Biochemist: The target is a DUF1987 domain-containing protein from Betaproteobacteria: MNELNIIATNSTPMIRTDSTSGTLQLAGDSYPEHAFEFFAPLMAWVKQHLAQGDAPLRLELALLYLNTSSVRILMDILDQAEEAFQAGRDVSLTWRYDSDNERVAELAEEFREDCTFPFTIEACETR

The starting nanobody, numbered sequentially along its chain, is: QVQLQESGGGLVQAGGSLRLSCAASGRTSRIKTIGWFRQAPGKEREFVAAINWSGGSTKYVDSVKGRFTISRDNSKNTVYLEMNSLKPEDTAVYYCGALVLEIFSPYSPEEYAYWGQGTQVTVSS

In silico complex, binder last:
């Protein structure tokens, strides 16, 4: 299984995967100019992980700003996670946000509305 | 995901009327707002009107207020733009877009996640 270890930039998130634990981490801002090209390796990882084995899928998000194309990508990932959960896969998501930035919690709540798997939105103290 | 298809465009004389339709399919439960935008040759895509999917609230650009009416048919996943008293400056390709987050602005085309292919409206003098 090819793992991802993508370093964040000002406009693209950090991406880290571990297929053994089923962990997918995304953190930072996301407004890539070419979102499909940037996220293609992540989309492939998610598809392969859910198609093989029975390891859980654990999404660990600390995303901040998402442009529209990044929103579409995340929604597609969550659709796949929801489908797998409905088929019996162990799926969970934790979205951590800075307690000083309530807009991130509002964003996360909108994504949660379409999911039935465990989806935790957790405030973290700054400093 | 979400697919949008516009229809109802055409050629009409100034002072005439057209009714545009935007049919939504796929994961329509994700739609928070449908917006109509228009683009004339050599210009940027500009906001025309929007309707909130659940509450039905509407917004219009000032230049179309009183002439255009946006509405939706809940049973058909379809949004309409009734265009009356059409003027030559209304000539453009009209696009419908879907906003999938409530916190995004209905006025900004860059915040719409899905778009239709567009329908041409031509208003002749």
């Amino acid at each position: 299984m090819n793992e991802l270890n993508i370093i964040a930039t000002n406009s693209t998130p950090m991406i880290r995967t571990d297929s053994t634990s089923g962990t997918l981490q995304l953190a930072g801002d996301s407004y890539p100019e070419h979102a499909f090209e940037f996220f293609a390796p992540l989309m492939a990882w998610v598809k392969q992980h859910l198609a093989q084995g029975d390891a859980p899928l654990r999404l660990e998000l600390a995303l901040l700003y998402l442009n529209t194309s990044s929103v579409r990508i995340l929604m597609d990932i969550l659709d796949q996670a929801e489908e797998a959960f409905q088929a019996g896969r162990d799926v969970s998501l934790t979205w951590r946000y800075d307690s000083d930035n309530e807009r991130v919690a509002e964003l996360a709540e909108e994504f949660r509305e379409d999911c039935t798997f465990p989806f935790t939105i957790e405030a973290c103290e700054t400093r | 995901q979400v697919q949008l298809q516009e229809s109802g465009g055409g050629l009409v004389q100034a002072g005439g009327s057209l009714r545009l339709s935007c049919a939504a399919s796929g994961r329509t439960s994700r739609i928070k707002t449908i917006g109509w935008f228009r683009q004339a040759p050599g210009k940027e895509r500009e906001f025309v009107a929007a309707i909130n999917w659940s509450g039905g609230s509407t917004k219009y650009v000032d230049s179309v207020k009183g002439r255009f009416t946006i509405s939706r048919d809940n049973s058909k996943n379809t949004v309409y733009l009734e265009m009356n008293s059409l003027k030559p400056e209304d000539t453009a390709v009209y696009y419908c877009g879907a906003l999938v987050l409530e916190i995004f602005s209905p006025y900004s085309p860059e915040e719409y996640a899905y778009w239709g292919q567009g329908t041409q409206v031509t208003v002749s003098s």

Structural biologist: Every structure and outcome here is a model's prediction, untested by experiment.

Biochemist: Would you keep or drop the binder mutant Arg30Lys + Phe104Val?

Structural biologist: Either way; predicted binding hardly shifts, and the starting design remains our reference. In CDR1, lysine preserves arginine's positive charge, its salt bridges to target Asp79 and Asp114, and its packing on Met75. In CDR3, the smaller valine loses phenylalanine's contact with target Val71 and only grazes Arg103.

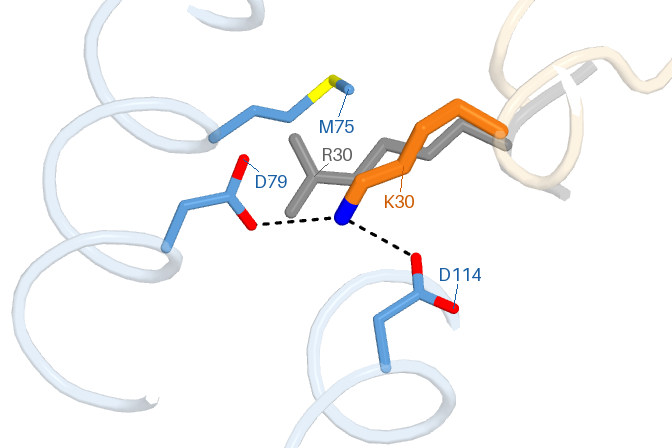
Arg30Lys beside target Met75, Asp79 and Asp114, with the old side chain gray, the new one orange and target residues blue. These views use one predicted model apiece and draw its polar contacts as dashes; a bond that most other predictions lack is treated as absent in the text.

Biochemist: Does Arg30Glu + Tyr112Asn improve binding?

Structural biologist: No, predicted binding worsens, and the mutant cannot be placed reliably on the target. Glutamate puts a negative charge where arginine paired with target Asp79 and Asp114, so repulsion is plausible. CDR3's Tyr112, which only brushed target Thr68, could also matter.

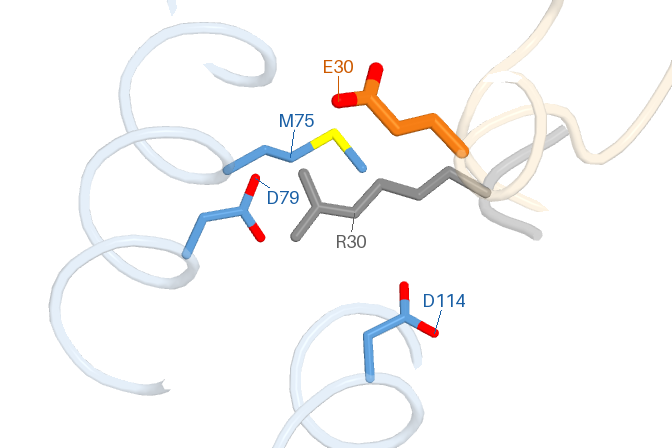
Arg30Glu with target Met75, Asp79 and Asp114.

Biochemist: How would you categorise Tyr112Arg + Ala113Ser?

Structural biologist: As affinity-reducing in the prediction, with no dependable binding geometry. CDR3's Ala113 rested against target Arg72 and made a backbone hydrogen bond to it. Serine's hydroxyl may fit poorly there, or losing the neighbouring aromatic ring may unsettle the loop.

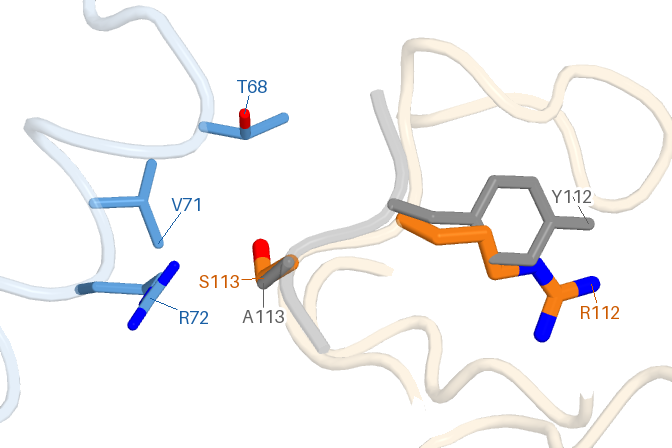
Tyr112Arg + Ala113Ser with target Thr68, Val71 and Arg72.

Biochemist: Does Tyr112His + Tyr114Gln damage the interface?

Structural biologist: Yes, binding is expected to suffer, and the pose becomes uncertain. Tyr114 in CDR3 lay against target Arg72, a common partner for aromatic rings. Glutamine removes that ring while histidine shrinks the one at 112; either could be responsible.

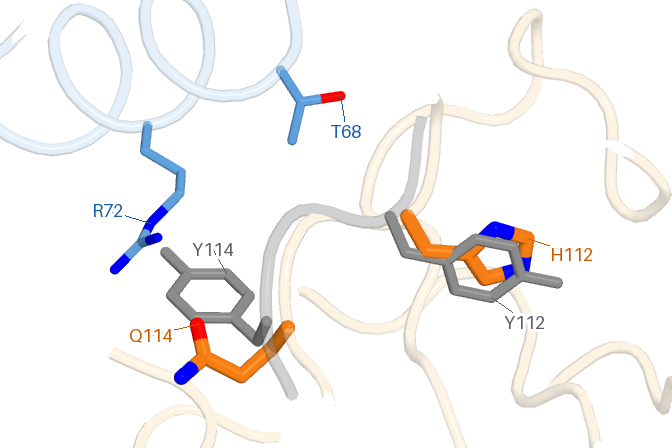
Tyr112His + Tyr114Gln with target Thr68 and Arg72.

Biochemist: With Leu101Ala + Tyr112Trp, would binding suffer?

Structural biologist: Yes, badly, according to the model, which finds no convincing pose. CDR3's Leu101 nestled among target Val71, Leu107, Glu110 and Phe111, a largely hydrophobic patch that alanine is probably too short to fill. The bulkier Trp112 may add to the loss.

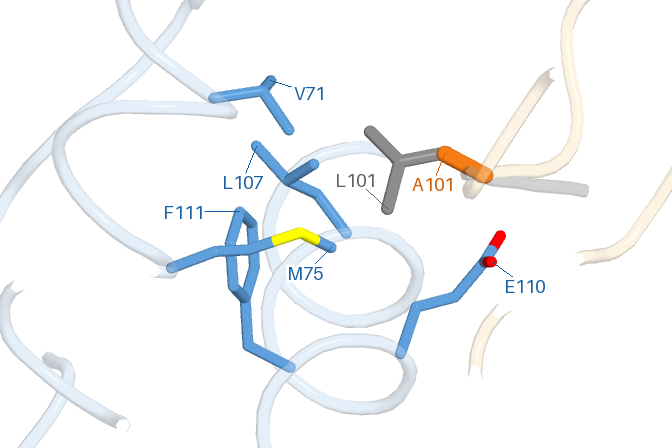
Leu101Ala laid onto the reference's pose, with target Val71, Met75, Leu107, Glu110 and Phe111.

Biochemist: Can you tell me whether Ile103Trp + Tyr114Gln improves affinity?

Structural biologist: No, predicted affinity is about steady, so the reference stays. CDR3's Ile103 packed on target Leu107 and made a backbone hydrogen bond to Glu110. Tryptophan keeps both, reaches Tyr65 and Glu106, and packs and hydrogen-bonds with Arg103.

Meanwhile, binder Gln114 scarcely meets target Arg72, Ala113 stops packing on it, Glu102 stops packing on target Glu110, and Leu101 trades Leu107 for Met75. Gains and losses may cancel.

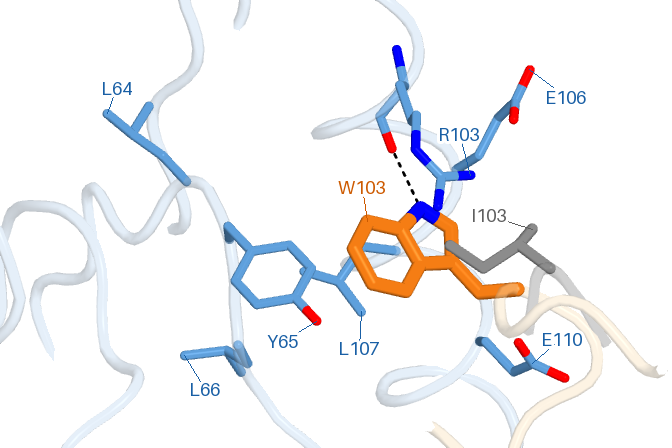
Ile103Trp with target Tyr65, Arg103, Glu106, Leu107 and Glu110.

Biochemist: Would you keep or drop Leu101Asn + Tyr114Phe?

Structural biologist: Drop it; predicted binding falls sharply, with no trustworthy pose. Asparagine is near leucine's size but polar, probably a poor match for target Val71, Leu107 and Phe111. Phe114 retains the ring that met target Arg72, so I suspect position 101 more.

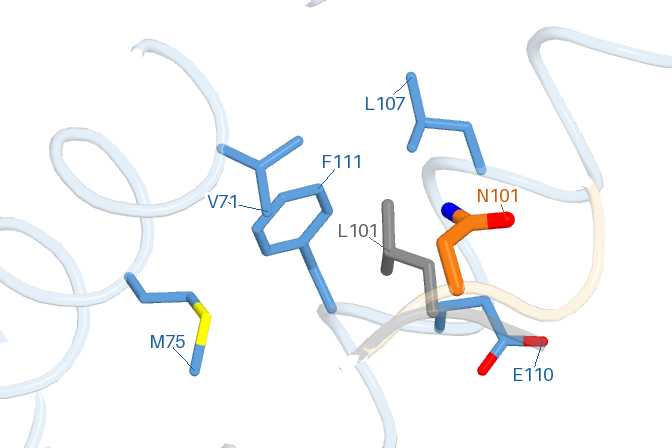
Leu101Asn with target Val71, Met75, Leu107, Glu110 and Phe111.

Biochemist: Does Glu102Arg + Glu111Asn improve binding?

Structural biologist: Yes, in the prediction, and this becomes the reference. Arg102 keeps the old packing and backbone hydrogen bond with target Glu110 and adds a salt bridge to target Glu113. Binder Asn111 retains the backbone hydrogen bond to target Thr68, though Leu101 loses touch with Leu107. Both CDR3 substitutions remove negative charge, which plausibly suits this acidic surface.

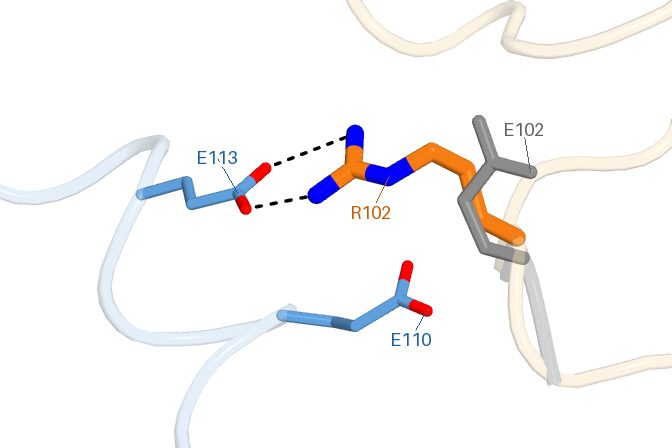
Glu102Arg with target Glu110 and Glu113.

Biochemist: How would you categorise Arg27Lys + Trp53Phe?

Structural biologist: As affinity-enhancing in the model, so both carry into the new reference. In CDR1, Lys27 rests on target Asp79, where arginine formed a salt bridge. Neither ring at CDR2 position 53 engages the target consistently, and binder Ile103 stops packing on target Glu110. These contacts don't explain the gain.

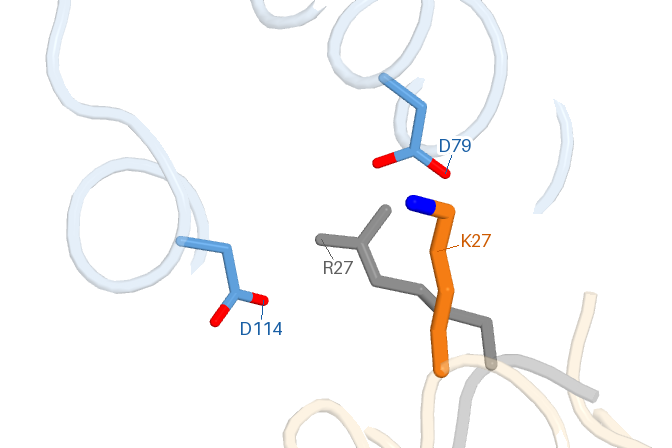
Arg27Lys with target Asp79 and Asp114.

Biochemist: Does Lys32Leu + Ala113Pro damage the interface?

Structural biologist: Yes, predicted binding suffers severely, and no reliable pose emerges. Leucine cannot replace the salt bridge from CDR1's Lys32 to target Glu113. Proline restricts the backbone and lacks an amide hydrogen, which could disrupt Ala113's hydrogen bonding and fit against target Arg72.

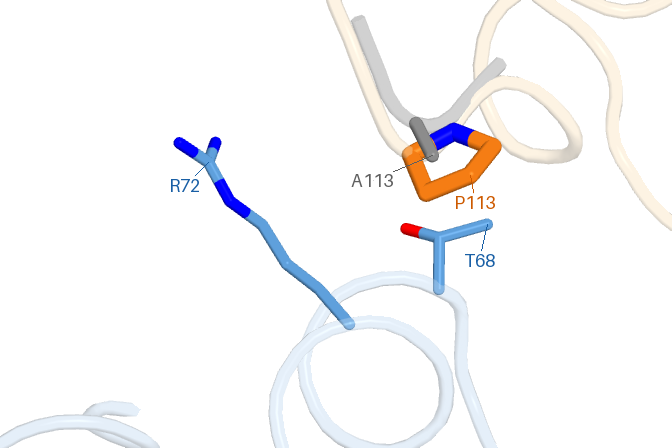
Ala113Pro with target Thr68 and Arg72.

Biochemist: With Lys27Arg + Asn111Lys, would binding suffer?

Structural biologist: No, it is expected to hold steady, and the reference stands. Arg27 restores the salt bridge to target Asp79, while Lys111 gives up the backbone hydrogen bond to Thr68 and only skims it and Tyr65. The effects may offset, or both may be small.

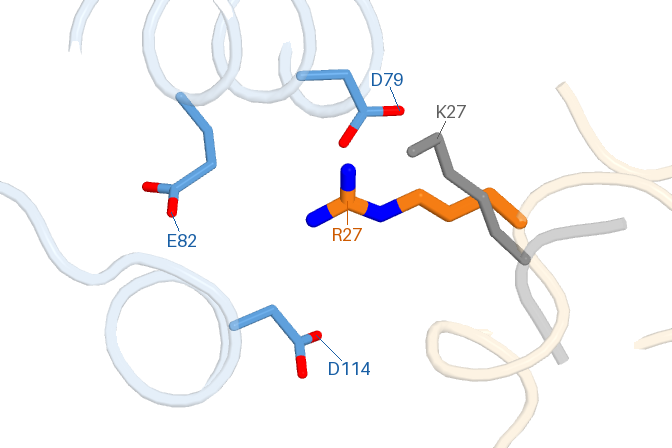
Lys27Arg with target Asp79, Glu82 and Asp114.

Biochemist: Can you tell me whether Phe104Tyr + Tyr114Trp improves affinity?

Structural biologist: No, computed affinity stays level, so neither is adopted. Tyr104 exchanges packing on target Val71 for a hydrogen bond to Leu66's backbone, and Trp114 still lies against Arg72. Binder Asn111 and Ala113 lose their backbone hydrogen bonds to target Thr68 and Arg72, perhaps cancelling any benefit.

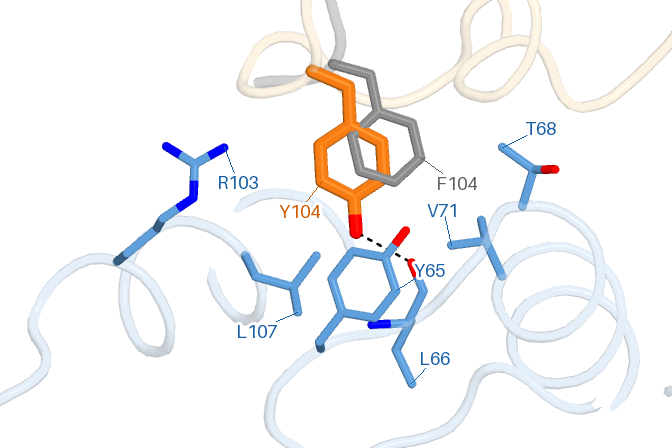
Phe104Tyr with target Tyr65, Leu66, Thr68, Val71, Arg103 and Leu107.

Biochemist: Would you keep or drop Lys27Tyr + Tyr112Thr?

Structural biologist: Drop it; predicted binding is much weaker. Uncharged Tyr27 hardly reaches target Asp79, where lysine packed. Thr112 only brushes target Thr68, as tyrosine did. Every mutant replacing Tyr112 has fared worse, so it may support the loop's shape, though it never changes alone.

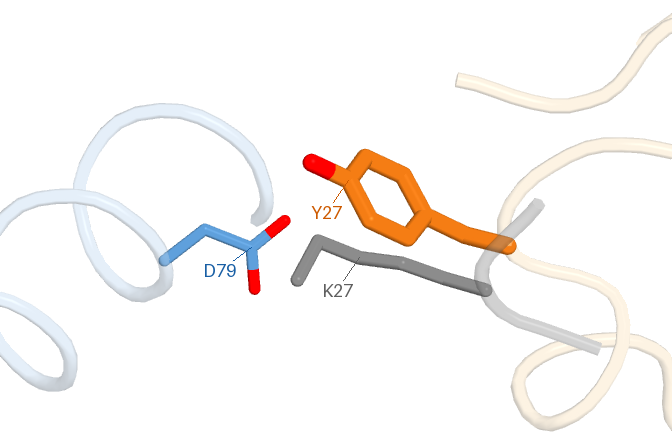
Lys27Tyr with target Asp79.

Biochemist: Does Arg102Tyr + Ala113Gln improve binding?

Structural biologist: No, predicted binding is far worse, without a credible pose. Tyrosine lacks the charge that paired Arg102 with target Glu113, and glutamine may crowd target Arg72 where alanine sat. Their shares of the loss can't be separated.

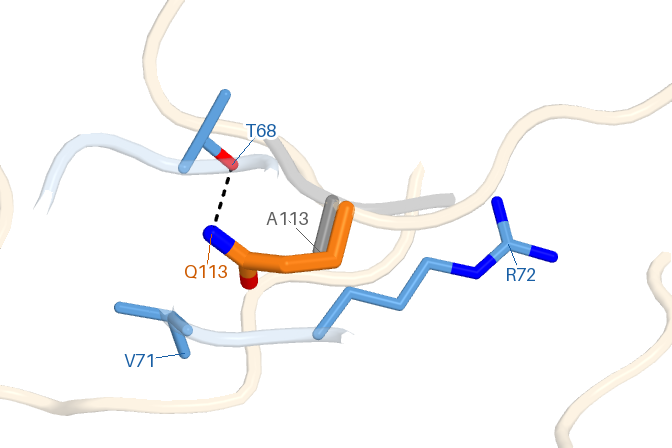
Ala113Gln with target Thr68, Val71 and Arg72.

Biochemist: How would you categorise Thr28Ile + Glu110Asp?

Structural biologist: As predicted to enhance affinity, making this the reference. CDR1 position 28 has no lasting target contact before or after. In the binder's CDR3, the shorter Asp110 keeps glutamate's backbone hydrogen bond to target Thr68, while Asn111 loses its own. The contacts leave this improvement unexplained.

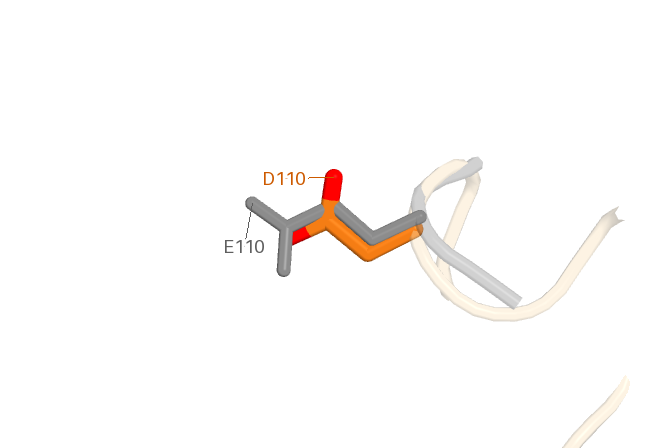
Glu110Asp on the binder, with no target residue close enough to be drawn.

Biochemist: Does Lys27Arg + Leu101Ser damage the interface?

Structural biologist: Yes, binding likely suffers in the model. Arg27 keeps the salt bridge to target Asp79 that Lys27 makes in the current reference, but not its packing. Ser101 hydrogen-bonds to target Glu110 instead of packing against it, Val71 and Leu107. Binder Ile103 and Asp110 also lose their backbone hydrogen bonds.

New contacts from binder Arg30 to target Asp114, Arg102 to Glu110 and Phe104 to Thr68 apparently don't compensate. Since Arg27 was tolerated earlier, losing leucine is the likelier cause.

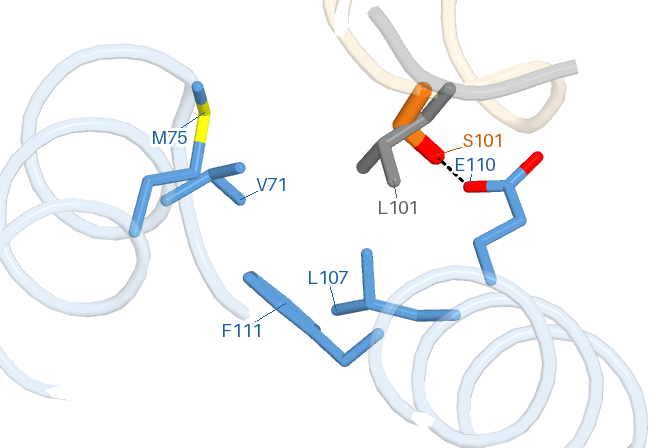
Leu101Ser with target Val71, Met75, Leu107, Glu110 and Phe111.

Biochemist: With Ser54Arg + Leu99Lys, would binding suffer?

Structural biologist: Yes, it is predicted to weaken. Neither original residue contacts the target steadily. Arg54 in CDR2 just grazes target Glu113, and Lys99 in CDR3 finds no stable partner. The contacts don't account for the loss, but extra positive charge is evidently no guarantee.

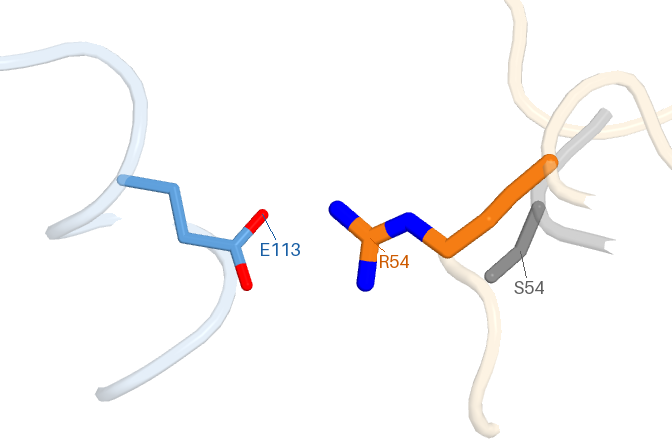
Ser54Arg with target Glu113.

Biochemist: Which design is best overall?

Structural biologist: The reference carrying Arg27Lys + Thr28Ile + Trp53Phe + Glu102Arg + Glu110Asp + Glu111Asn. It is predicted to bind far better than the start, with moderate confidence in its interface. Its sequence is: QVQLQESGGGLVQAGGSLRLSCAASGKISRIKTIGWFRQAPGKEREFVAAINFSGGSTKYVDSVKGRFTISRDNSKNTVYLEMNSLKPEDTAVYYCGALVLRIFSPYSPDNYAYWGQGTQVTVSS

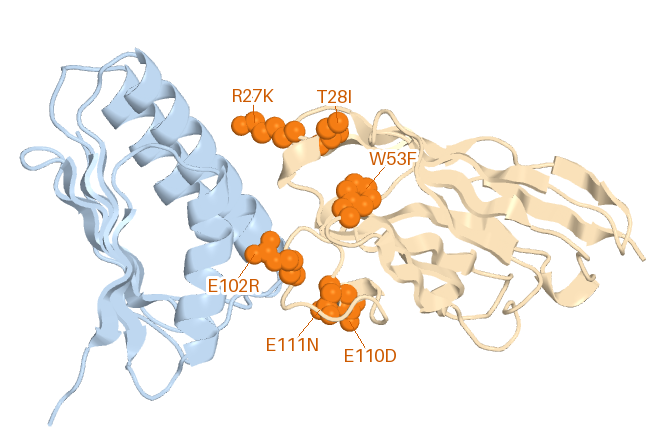
The final complex, with the target pale blue, the binder pale orange and side chains that differ from the start as orange spheres.

Biochemist: What does this target want from a binder?

Structural biologist: The predictions favor hydrophobic packing on its helices, flanked by well-placed positive charges. Binder Leu101 covers target Val71, Leu107 and Glu110, with Val100 on Met75 and Ile103 on Arg103 and Leu107. Lysine or arginine suits binder positions 27 and 30, facing target Asp79 and, for 30, Asp114. Lys32 and Arg102 pair with target Glu113.

Backbone hydrogen bonds link binder 102 and 103 to target Glu110, and binder Asp110 to Thr68. Against target Arg72, the models favor a small Ala113, accompanied by Tyr114, with Tyr112 left in place. Positions 103, 104, 111 and 114 tolerate some variation.

Because substitutions come in pairs, individual blame is an inference. Still, the predictions argue against small or polar residues at binder 101, an acid at 30, removing the positive charge at 27, 32 or 102, replacing Tyr112 or Ala113, and adding charges that have no partner.